# Designing a minibinder for a Prevotellaceae bAvd family protein

The target is a diversity-generating retroelement protein of the bAvd family, from Prevotellaceae.

Target sequence: MAKYDELPVFKATYDLLLRIYMVSQHWSRDIRYTLGEELKKEVIEILQLIYQANASKKKVAFLSSCRVKLIKVRLQIRVAKDLKQLHLNQYGLLAEMQENISKQLSGWEKSERRKEKESKKEDNNSNNKQ

Starting binder: DEEDEEDEEAIELAEELDKFEEFIIDIFVEIVQEFVRIFNNSGGGGDKRYRRIFIMFIMILLNILVKIIKELEEEFEERMEELEELMKKKKKQ

Computed backbone of the complex, before any changes:
């Protein structure tokens, strides 16, 4: 079992958080302290869910929660662009980072769902032998 | 081969969920962009109180979207469980 901070997706999500801090320091104060704080909170909660998924045997619920929160993050970043708080290059970078994290978590979720399905099949076969 | 059918139906169901989620998200993006456009045209961006209220309104809309997506994800899980039960019945027959 890898430590949570060695997971590529954890590192990517942490890098996203750091980038959000860097770009949001230039946002207008009323947007920074509302949208900006909620965006940081969502990304921190995703980091916590990744940690919990790594520490748990039943990972799917944690990973599914990450997917839903990443949809919100995607839209929060888009709203910041629409409110003129992000240059196009900054928006592109954040959007690309968010998409990369989403793909990694979706792949991890698929893998864990497959493992759960195969575990159920093995249990059924054992019962049938008895 | 029944396992292949189950996997294909599960894949199709997951793809339908993804398409429907993207459809809902696209509608929300268009709605948010219209509200931003109306807000900017009304001159509300110059008053700090109106801007804060507008941002809170947008954040409420995002929370509603998240709730809708969560409900869709829960319905998807129920449909996946129903598919698994149906395929178990077919195997026993």

Every structure and outcome here comes from computational prediction, not from laboratory measurement.

## Polar and nonpolar sites on the binder's helices

Problem. The baseline, meaning the best design so far, is initially the starting binder. The first trial changes Ile55 to Val, Met59 to Lys, Asn63 to Gln and Ile69 to Leu in its second helix. Ile55 rests on target Ile31, Met59 lies against target Thr34 and Glu38, Asn63 hydrogen-bonds to target Lys72, and Ile69 grazes target Val68 and Ile71. Is this set predicted to benefit engagement?

Solution. No, it is predicted to be detrimental. Val55 shifts to target Leu35, Lys59 trades target Thr34 for a salt bridge with Glu38, and Gln63 loses the hydrogen bond. Leu69 sits closer to its neighbors, but the gains apparently fail to cover the losses. No substitution can be singled out.

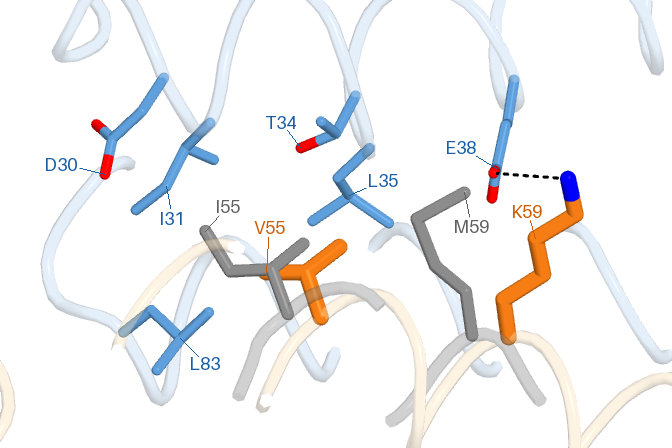
Ile55 to Val and Met59 to Lys near target Ile31, Thr34, Leu35 and Glu38, with old side chains gray, new ones orange and target residues blue. The close-ups each come from a single predicted structure, whose polar contacts are dashed; the description keeps to bonds found in a majority of the models.

Problem. Glu22, in the first helix, forms a salt bridge with target Arg74. Does Glu22 to Gln leave predicted binding better or worse?

Solution. Neither; predicted binding is about equal. Uncharged Gln22 only brushes target Arg74, suggesting that this bridge is dispensable.

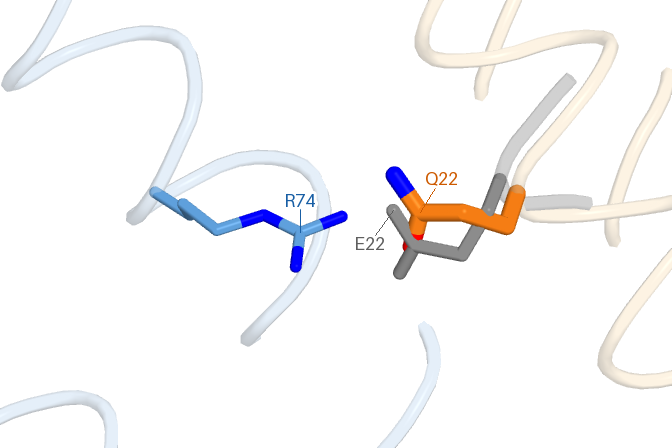
Glu22 to Gln beside target Arg74.

Problem. Binder Arg51 leans on target Asp30 and pairs with its charge. Does Arg51 to Ala do anything to modelled binding?

Solution. Not really, it is predicted to be neutral. Ala51 scarcely reaches target Asp30. The lost bridge may be worth little because water competes for exposed charges.

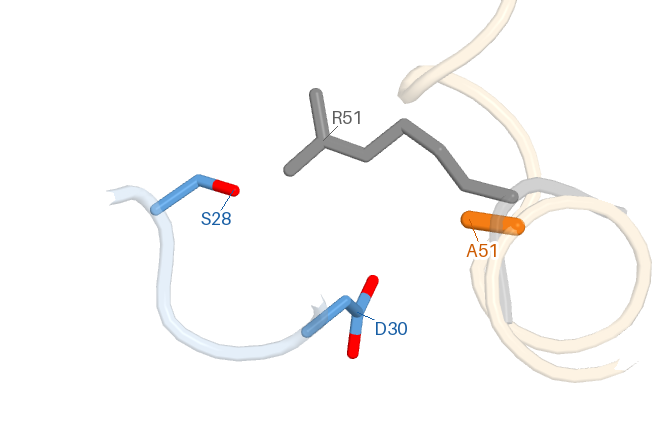
Arg51 to Ala near target Ser28 and Asp30.

Problem. Binder Glu21 has no stable partner on the target. Does Glu21 to Tyr compromise predicted recognition?

Solution. Yes, predicted recognition suffers. Tyr21 finds no partner either, and the small shifts in contacts elsewhere do not explain the loss.

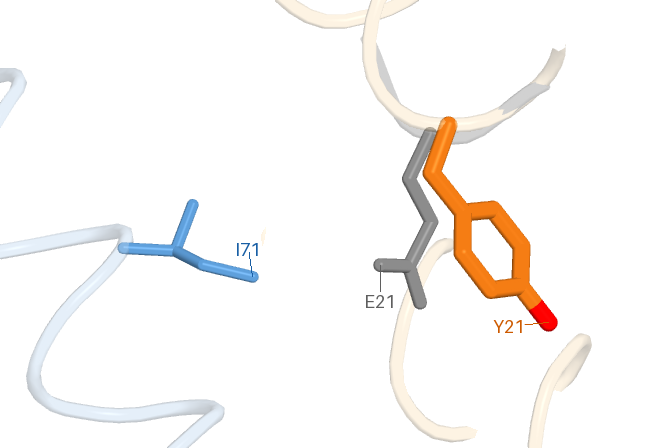
Glu21 to Tyr near target Ile71.

Problem. Binder Glu22 and Glu84 form salt bridges with target Arg74 and Lys120, while Ile58 and Lys70 lie against target Val79 and Val68, respectively. Evaluate Glu22 to Leu, Ile58 to Gln, Lys70 to Tyr and Glu84 to Ala together: better, worse or equivalent?

Solution. The binder is predicted to be far worse, and it cannot be placed reliably on the target. Putting polar glutamine against a valine while removing charge pairs could contribute, but the cause is unresolved.

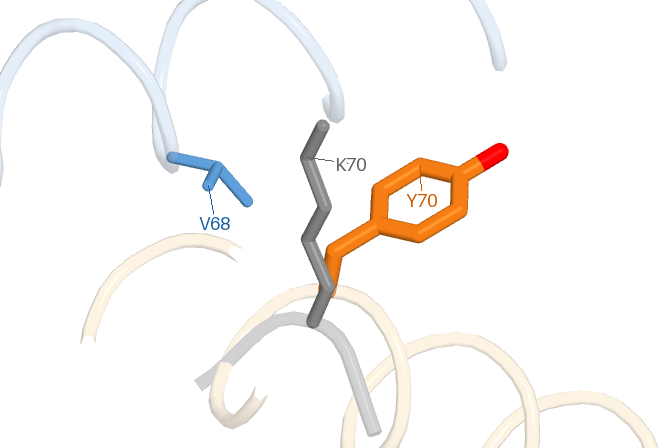
Lys70 to Tyr near target Val68.

## Around target Asp30 and Ile31

Problem. Binder Ile55 rests on target Ile31. Can Ile55 to Gly be expected to benefit engagement?

Solution. No, it is predicted to be detrimental. Gly55 leaves target Ile31 and only skims Thr34. Glycine probably costs both nonpolar contact and helix stability.

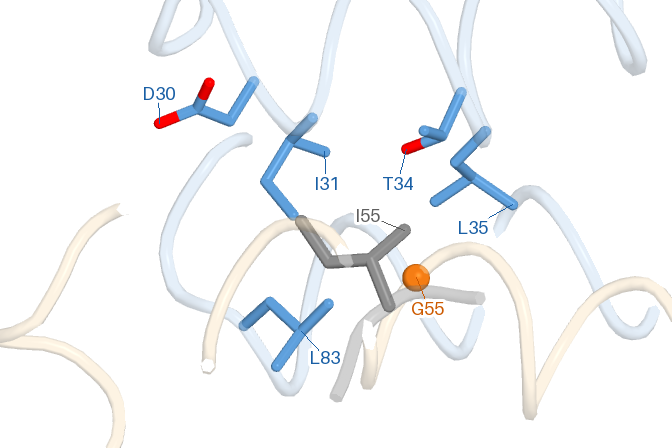
Ile55 to Gly near target Ile31, Thr34 and Leu35.

Problem. Starting again from Ile55 against target Ile31, does Ile55 to Met leave predicted binding better or worse?

Solution. Neither; it looks about equal in the model. Met55 reaches target Thr34, Leu35 and Leu83 instead. A flexible nonpolar chain seems able to exchange one contact surface for another.

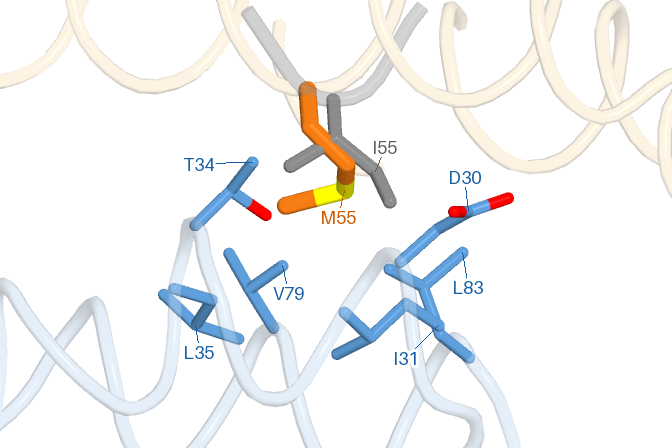
Ile55 to Met among target Ile31, Thr34, Leu35 and Leu83.

Problem. Arg51 to Glu reverses the binder charge that pairs with target Asp30. Does this do anything to predicted binding?

Solution. Not really, the prediction is neutral. Glu51 sits near the like-charged target Asp30, but binder Arg52 takes over the bridge, which may compensate. As with alanine, Arg51 appears replaceable.

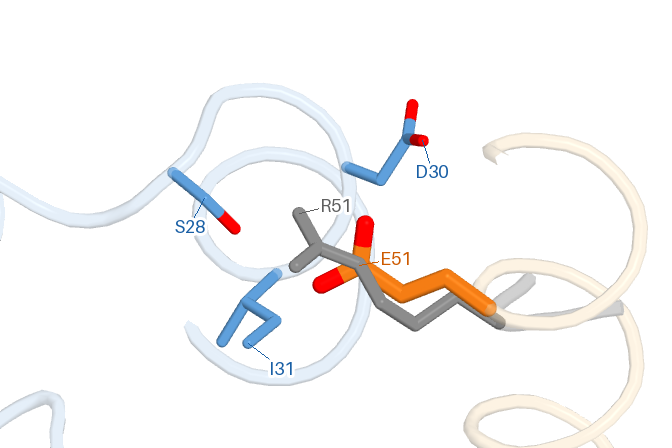
Arg51 to Glu near target Ser28, Asp30 and Ile31.

Problem. This trial combines Glu21 to Arg, Val29 to Ile, Phe54 to Met and Ile55 to Pro. Glu21 lacks a partner, Val29 grazes target Leu75 and Arg78, Phe54 grazes target Leu83, and Ile55 rests on target Ile31. Is predicted recognition compromised?

Solution. Yes, it is predicted to weaken. Ile29 settles against target Leu75 and Met54 stays marginal, while Arg21 approaches the positive target Arg67 and Pro55 retains only glancing contact. Proline disrupts helices and is a plausible culprit, though it is not tested alone.

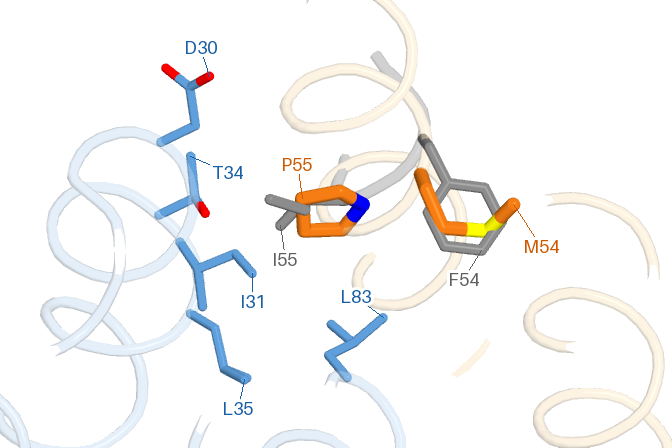
Ile55 to Pro and Phe54 to Met near target Ile31, Thr34 and Leu83.

Problem. The baseline still holds Ile55 against target Ile31. Evaluate Ile55 to Trp: better, worse or equivalent?

Solution. It is predicted to be far worse. Trp55 touches target Ile31, Thr34, Leu35 and Leu83, but the binder shifts, parting Ile58 from target Val79 and Asp7 from target Lys117. Since methionine fits, the rigid rings are probably too bulky.

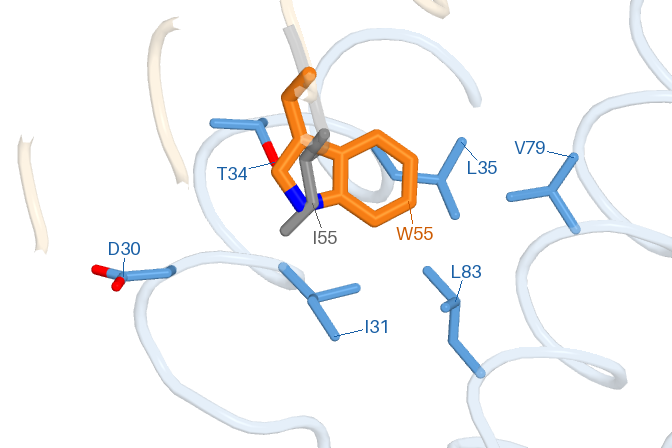
Ile55 to Trp among target Ile31, Thr34, Leu35 and Leu83.

## The first helix opposite target Leu75

Problem. Binder Val29 lightly touches target Leu75 and Arg78, and Gln33 does the same with target Arg78 and Asp82. Are Val29 to Lys and Gln33 to Val together predicted to be beneficial?

Solution. No, they are inconsequential in the model. Lys29 lies against target Leu75 but brings positive charge near Arg78, effects that may cancel. Val33 remains peripheral.

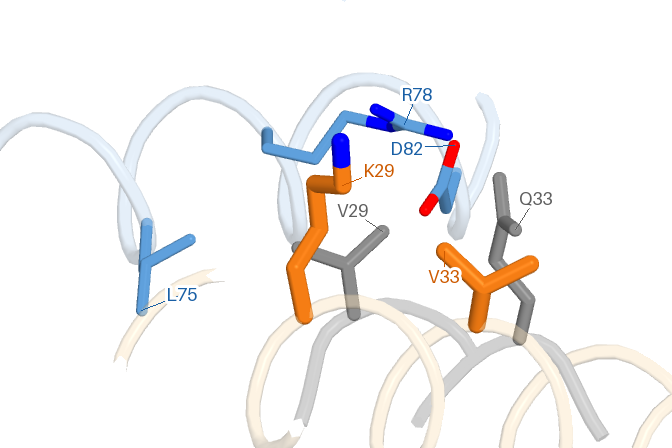
Val29 to Lys and Gln33 to Val near target Leu75, Arg78 and Asp82.

Problem. Binder Ile25 nestles against target Ile71. Does Ile25 to Asp leave predicted binding better or worse?

Solution. Predicted binding is far worse. Asp25 forms a salt bridge with target Arg74, while binder Glu22 loses its own. The likely cost is replacing hydrophobic contact with a charge that must shed water.

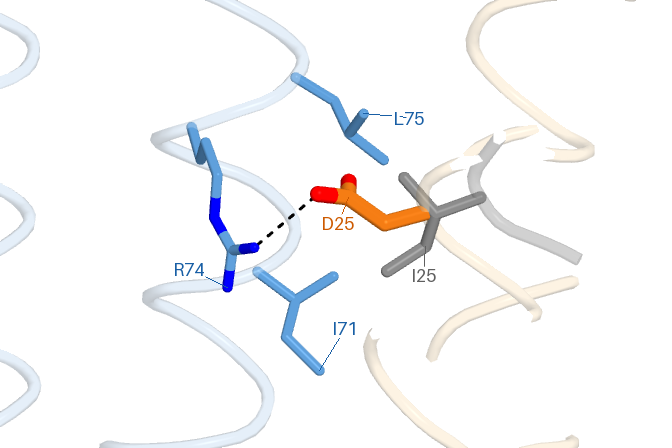
Ile25 to Asp near target Ile71, Arg74 and Leu75.

Problem. Binder Val29 falls just short of firm contact with target Leu75 and Arg78. Does Val29 to Phe do anything to predicted binding?

Solution. Yes, it strengthens predicted binding and becomes the baseline. Phe29 spreads across target Leu75, Arg78 and Val79, although binder Ile25 and Val36 lose some contacts. The ring probably fills space that valine leaves open, without lysine's charge.

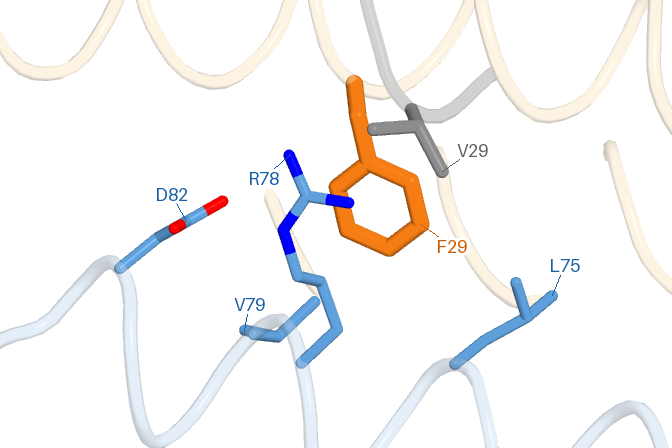
Val29 to Phe near target Leu75, Arg78 and Val79.

## Along the length of both helices

Problem. This trial makes Asn63 to Glu, Lys70 to Glu, Glu73 to Tyr and Glu77 to Gln. Asn63 hydrogen-bonds to target Lys72, and Lys70 grazes target Val68. Glu73 lies against target Val68 and pairs with Arg67, while Glu77 pairs with target Arg113 near Glu109. Is predicted recognition compromised?

Solution. Yes, the model shows poorer recognition. Glu63 pairs with target Lys72 but approaches the negative Glu38, and Glu70 meets target Val68. Tyr73 contacts target Arg67 and Ile71, and Gln77 keeps only a hydrogen bond to target Arg113. Less favorable electrostatics may be responsible, but the individual effects are inseparable.

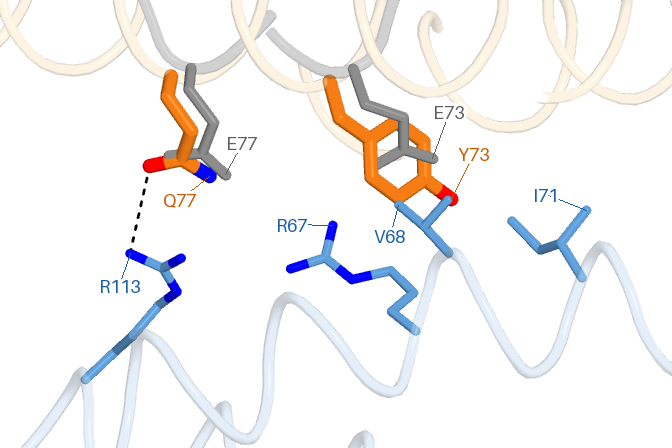
Glu73 to Tyr and Glu77 to Gln near target Arg67, Ile71 and Arg113.

Problem. In the baseline, Ile25 contacts target Leu75, Val36 skims target Asp82 and Leu83, Arg51 bonds to target Ser28 and Asp30, and Met59 spans target Thr34, Leu35 and Glu38. Evaluate Ile25 to Val, Val36 to Ala, Arg51 to Ala and Met59 to Phe together: better, worse or equivalent?

Solution. The predicted binder is far worse. Val25 keeps target Leu75, but Ala36 loses target Leu83, Ala51 loses its partners and Phe59 leaves target Glu38. Ala51 alone was neutral earlier, so suspicion falls on the reshaped nonpolar side chains.

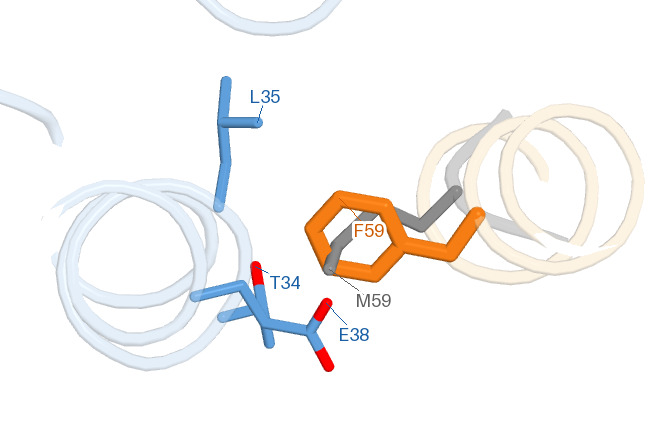
Met59 to Phe near target Thr34, Leu35 and Glu38.

Problem. Binder Ala10 has no lasting target contact, while Glu73 lies against target Arg67 and Val68 and pairs with the arginine. Are Ala10 to Arg and Glu73 to Phe together expected to benefit engagement?

Solution. Yes, they are predicted to be beneficial, and both join the baseline. Phe73 gives up the salt bridge but covers the same target residues, while Arg10 merely approaches the like-charged target Arg113. Aromatic packing is the likelier explanation, though neither substitution is isolated.

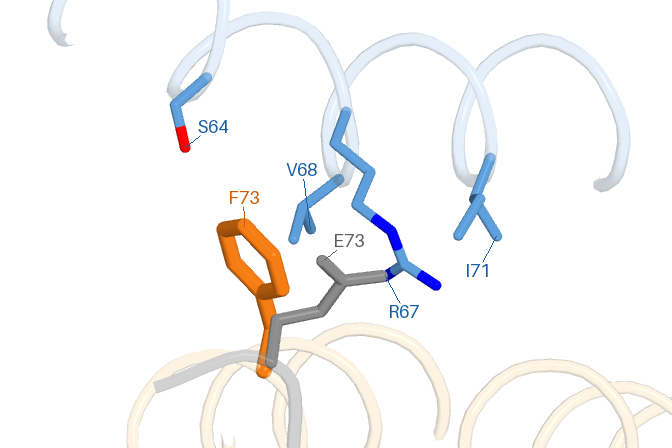
Glu73 to Phe near target Arg67, Val68 and Ile71.

Problem. Binder Glu3 and Glu22 pair with target Lys121 and Arg74, Leu17 grazes target Arg67, and Leu65 rests on target Leu75. Do Glu3 to Asp, Leu17 to Lys, Glu22 to Leu and Leu65 to Phe leave predicted binding better or worse?

Solution. Far worse, according to the prediction. Asp3 keeps its bridge and adds a backbone hydrogen bond with target Lys117. However, Lys17 faces the positive target Arg67, Leu22 loses its bridge, and Phe65 leaves target Leu75. Repulsion and disturbed packing may both contribute.

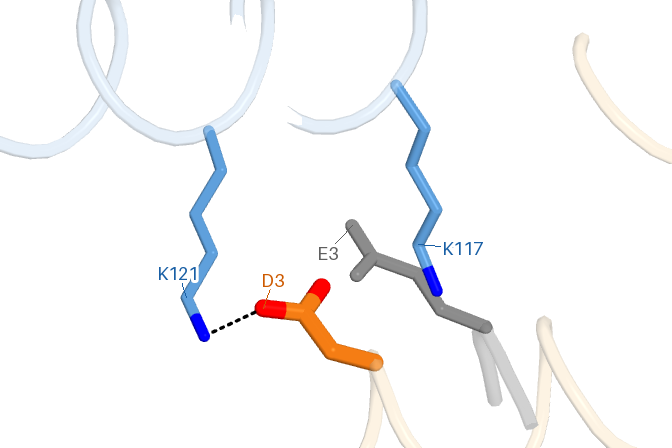
Glu3 to Asp near target Lys117 and Lys121.

Problem. In this baseline, Glu3 and Glu21 pair with target Lys121 and Arg67, Leu62 contacts target Leu75 and Gln76, and Val66 contacts target Lys72. Do Glu3 to Asp, Glu21 to Val, Leu62 to Ile and Val66 to Ile do anything to predicted binding?

Solution. Yes, they strengthen it in the model, and all are kept. Asp3 preserves its bridge, and Val21 gives up its own and skims target Ile71. Ile62 adds target Lys72, while Ile66 adds target Ile71 and Leu75. Snugger nonpolar packing is a reasonable inference, with the credit shared by the set.

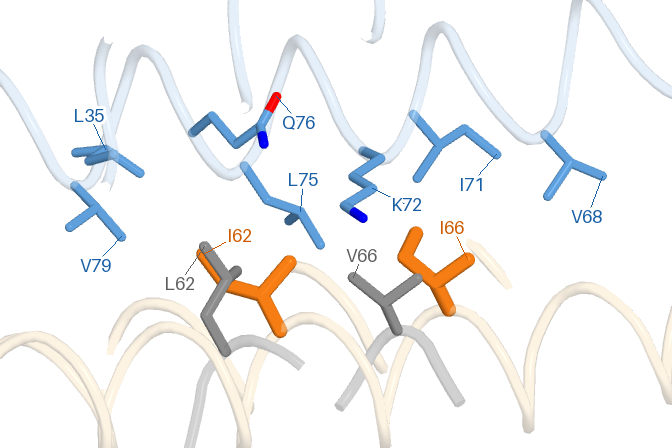
Leu62 to Ile and Val66 to Ile near target Ile71, Lys72, Leu75 and Gln76.

## What the target wants from a binder

The best design carries Glu3 to Asp, Ala10 to Arg, Glu21 to Val, Val29 to Phe, Leu62 to Ile, Val66 to Ile and Glu73 to Phe. It is predicted to bind far better than the start, with a confidently modelled interface.

Final binder: DEDDEEDEERIELAEELDKFVEFIIDIFFEIVQEFVRIFNNSGGGGDKRYRRIFIMFIMILINILIKIIKELFEEFEERMEELEELMKKKKKQ

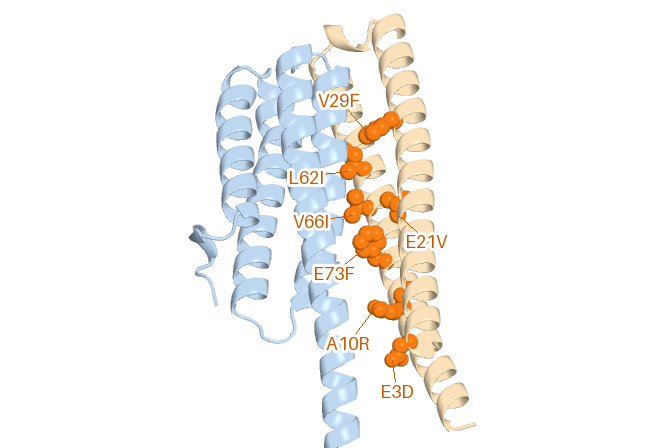
The final complex, with the target pale blue, the binder pale orange and side chains that differ from the start as orange spheres.

The predictions favor a hydrophobic face over the target helix bearing Val68, Ile71, Leu75 and Val79. Binder Ile25, Phe29, Ile58, Ile62, Leu65, Ile66 and Phe73 supply much of it. The clearest evidence supports a nonpolar residue at 25 and an aromatic ring at 29; the others were changed only in combinations. Near target Ile31 and Leu35, position 55 suits a medium nonpolar side chain, isoleucine or methionine, with Met59 alongside.

Acidic binder residues complement target Arg67, Arg74, Arg113, Lys117, Lys120 and Lys121, though single salt bridges can be expendable, as at binder positions 22 and 51. The predictions argue against aspartate at 25, tyrosine at 21, and glycine, tryptophan or probably proline at 55.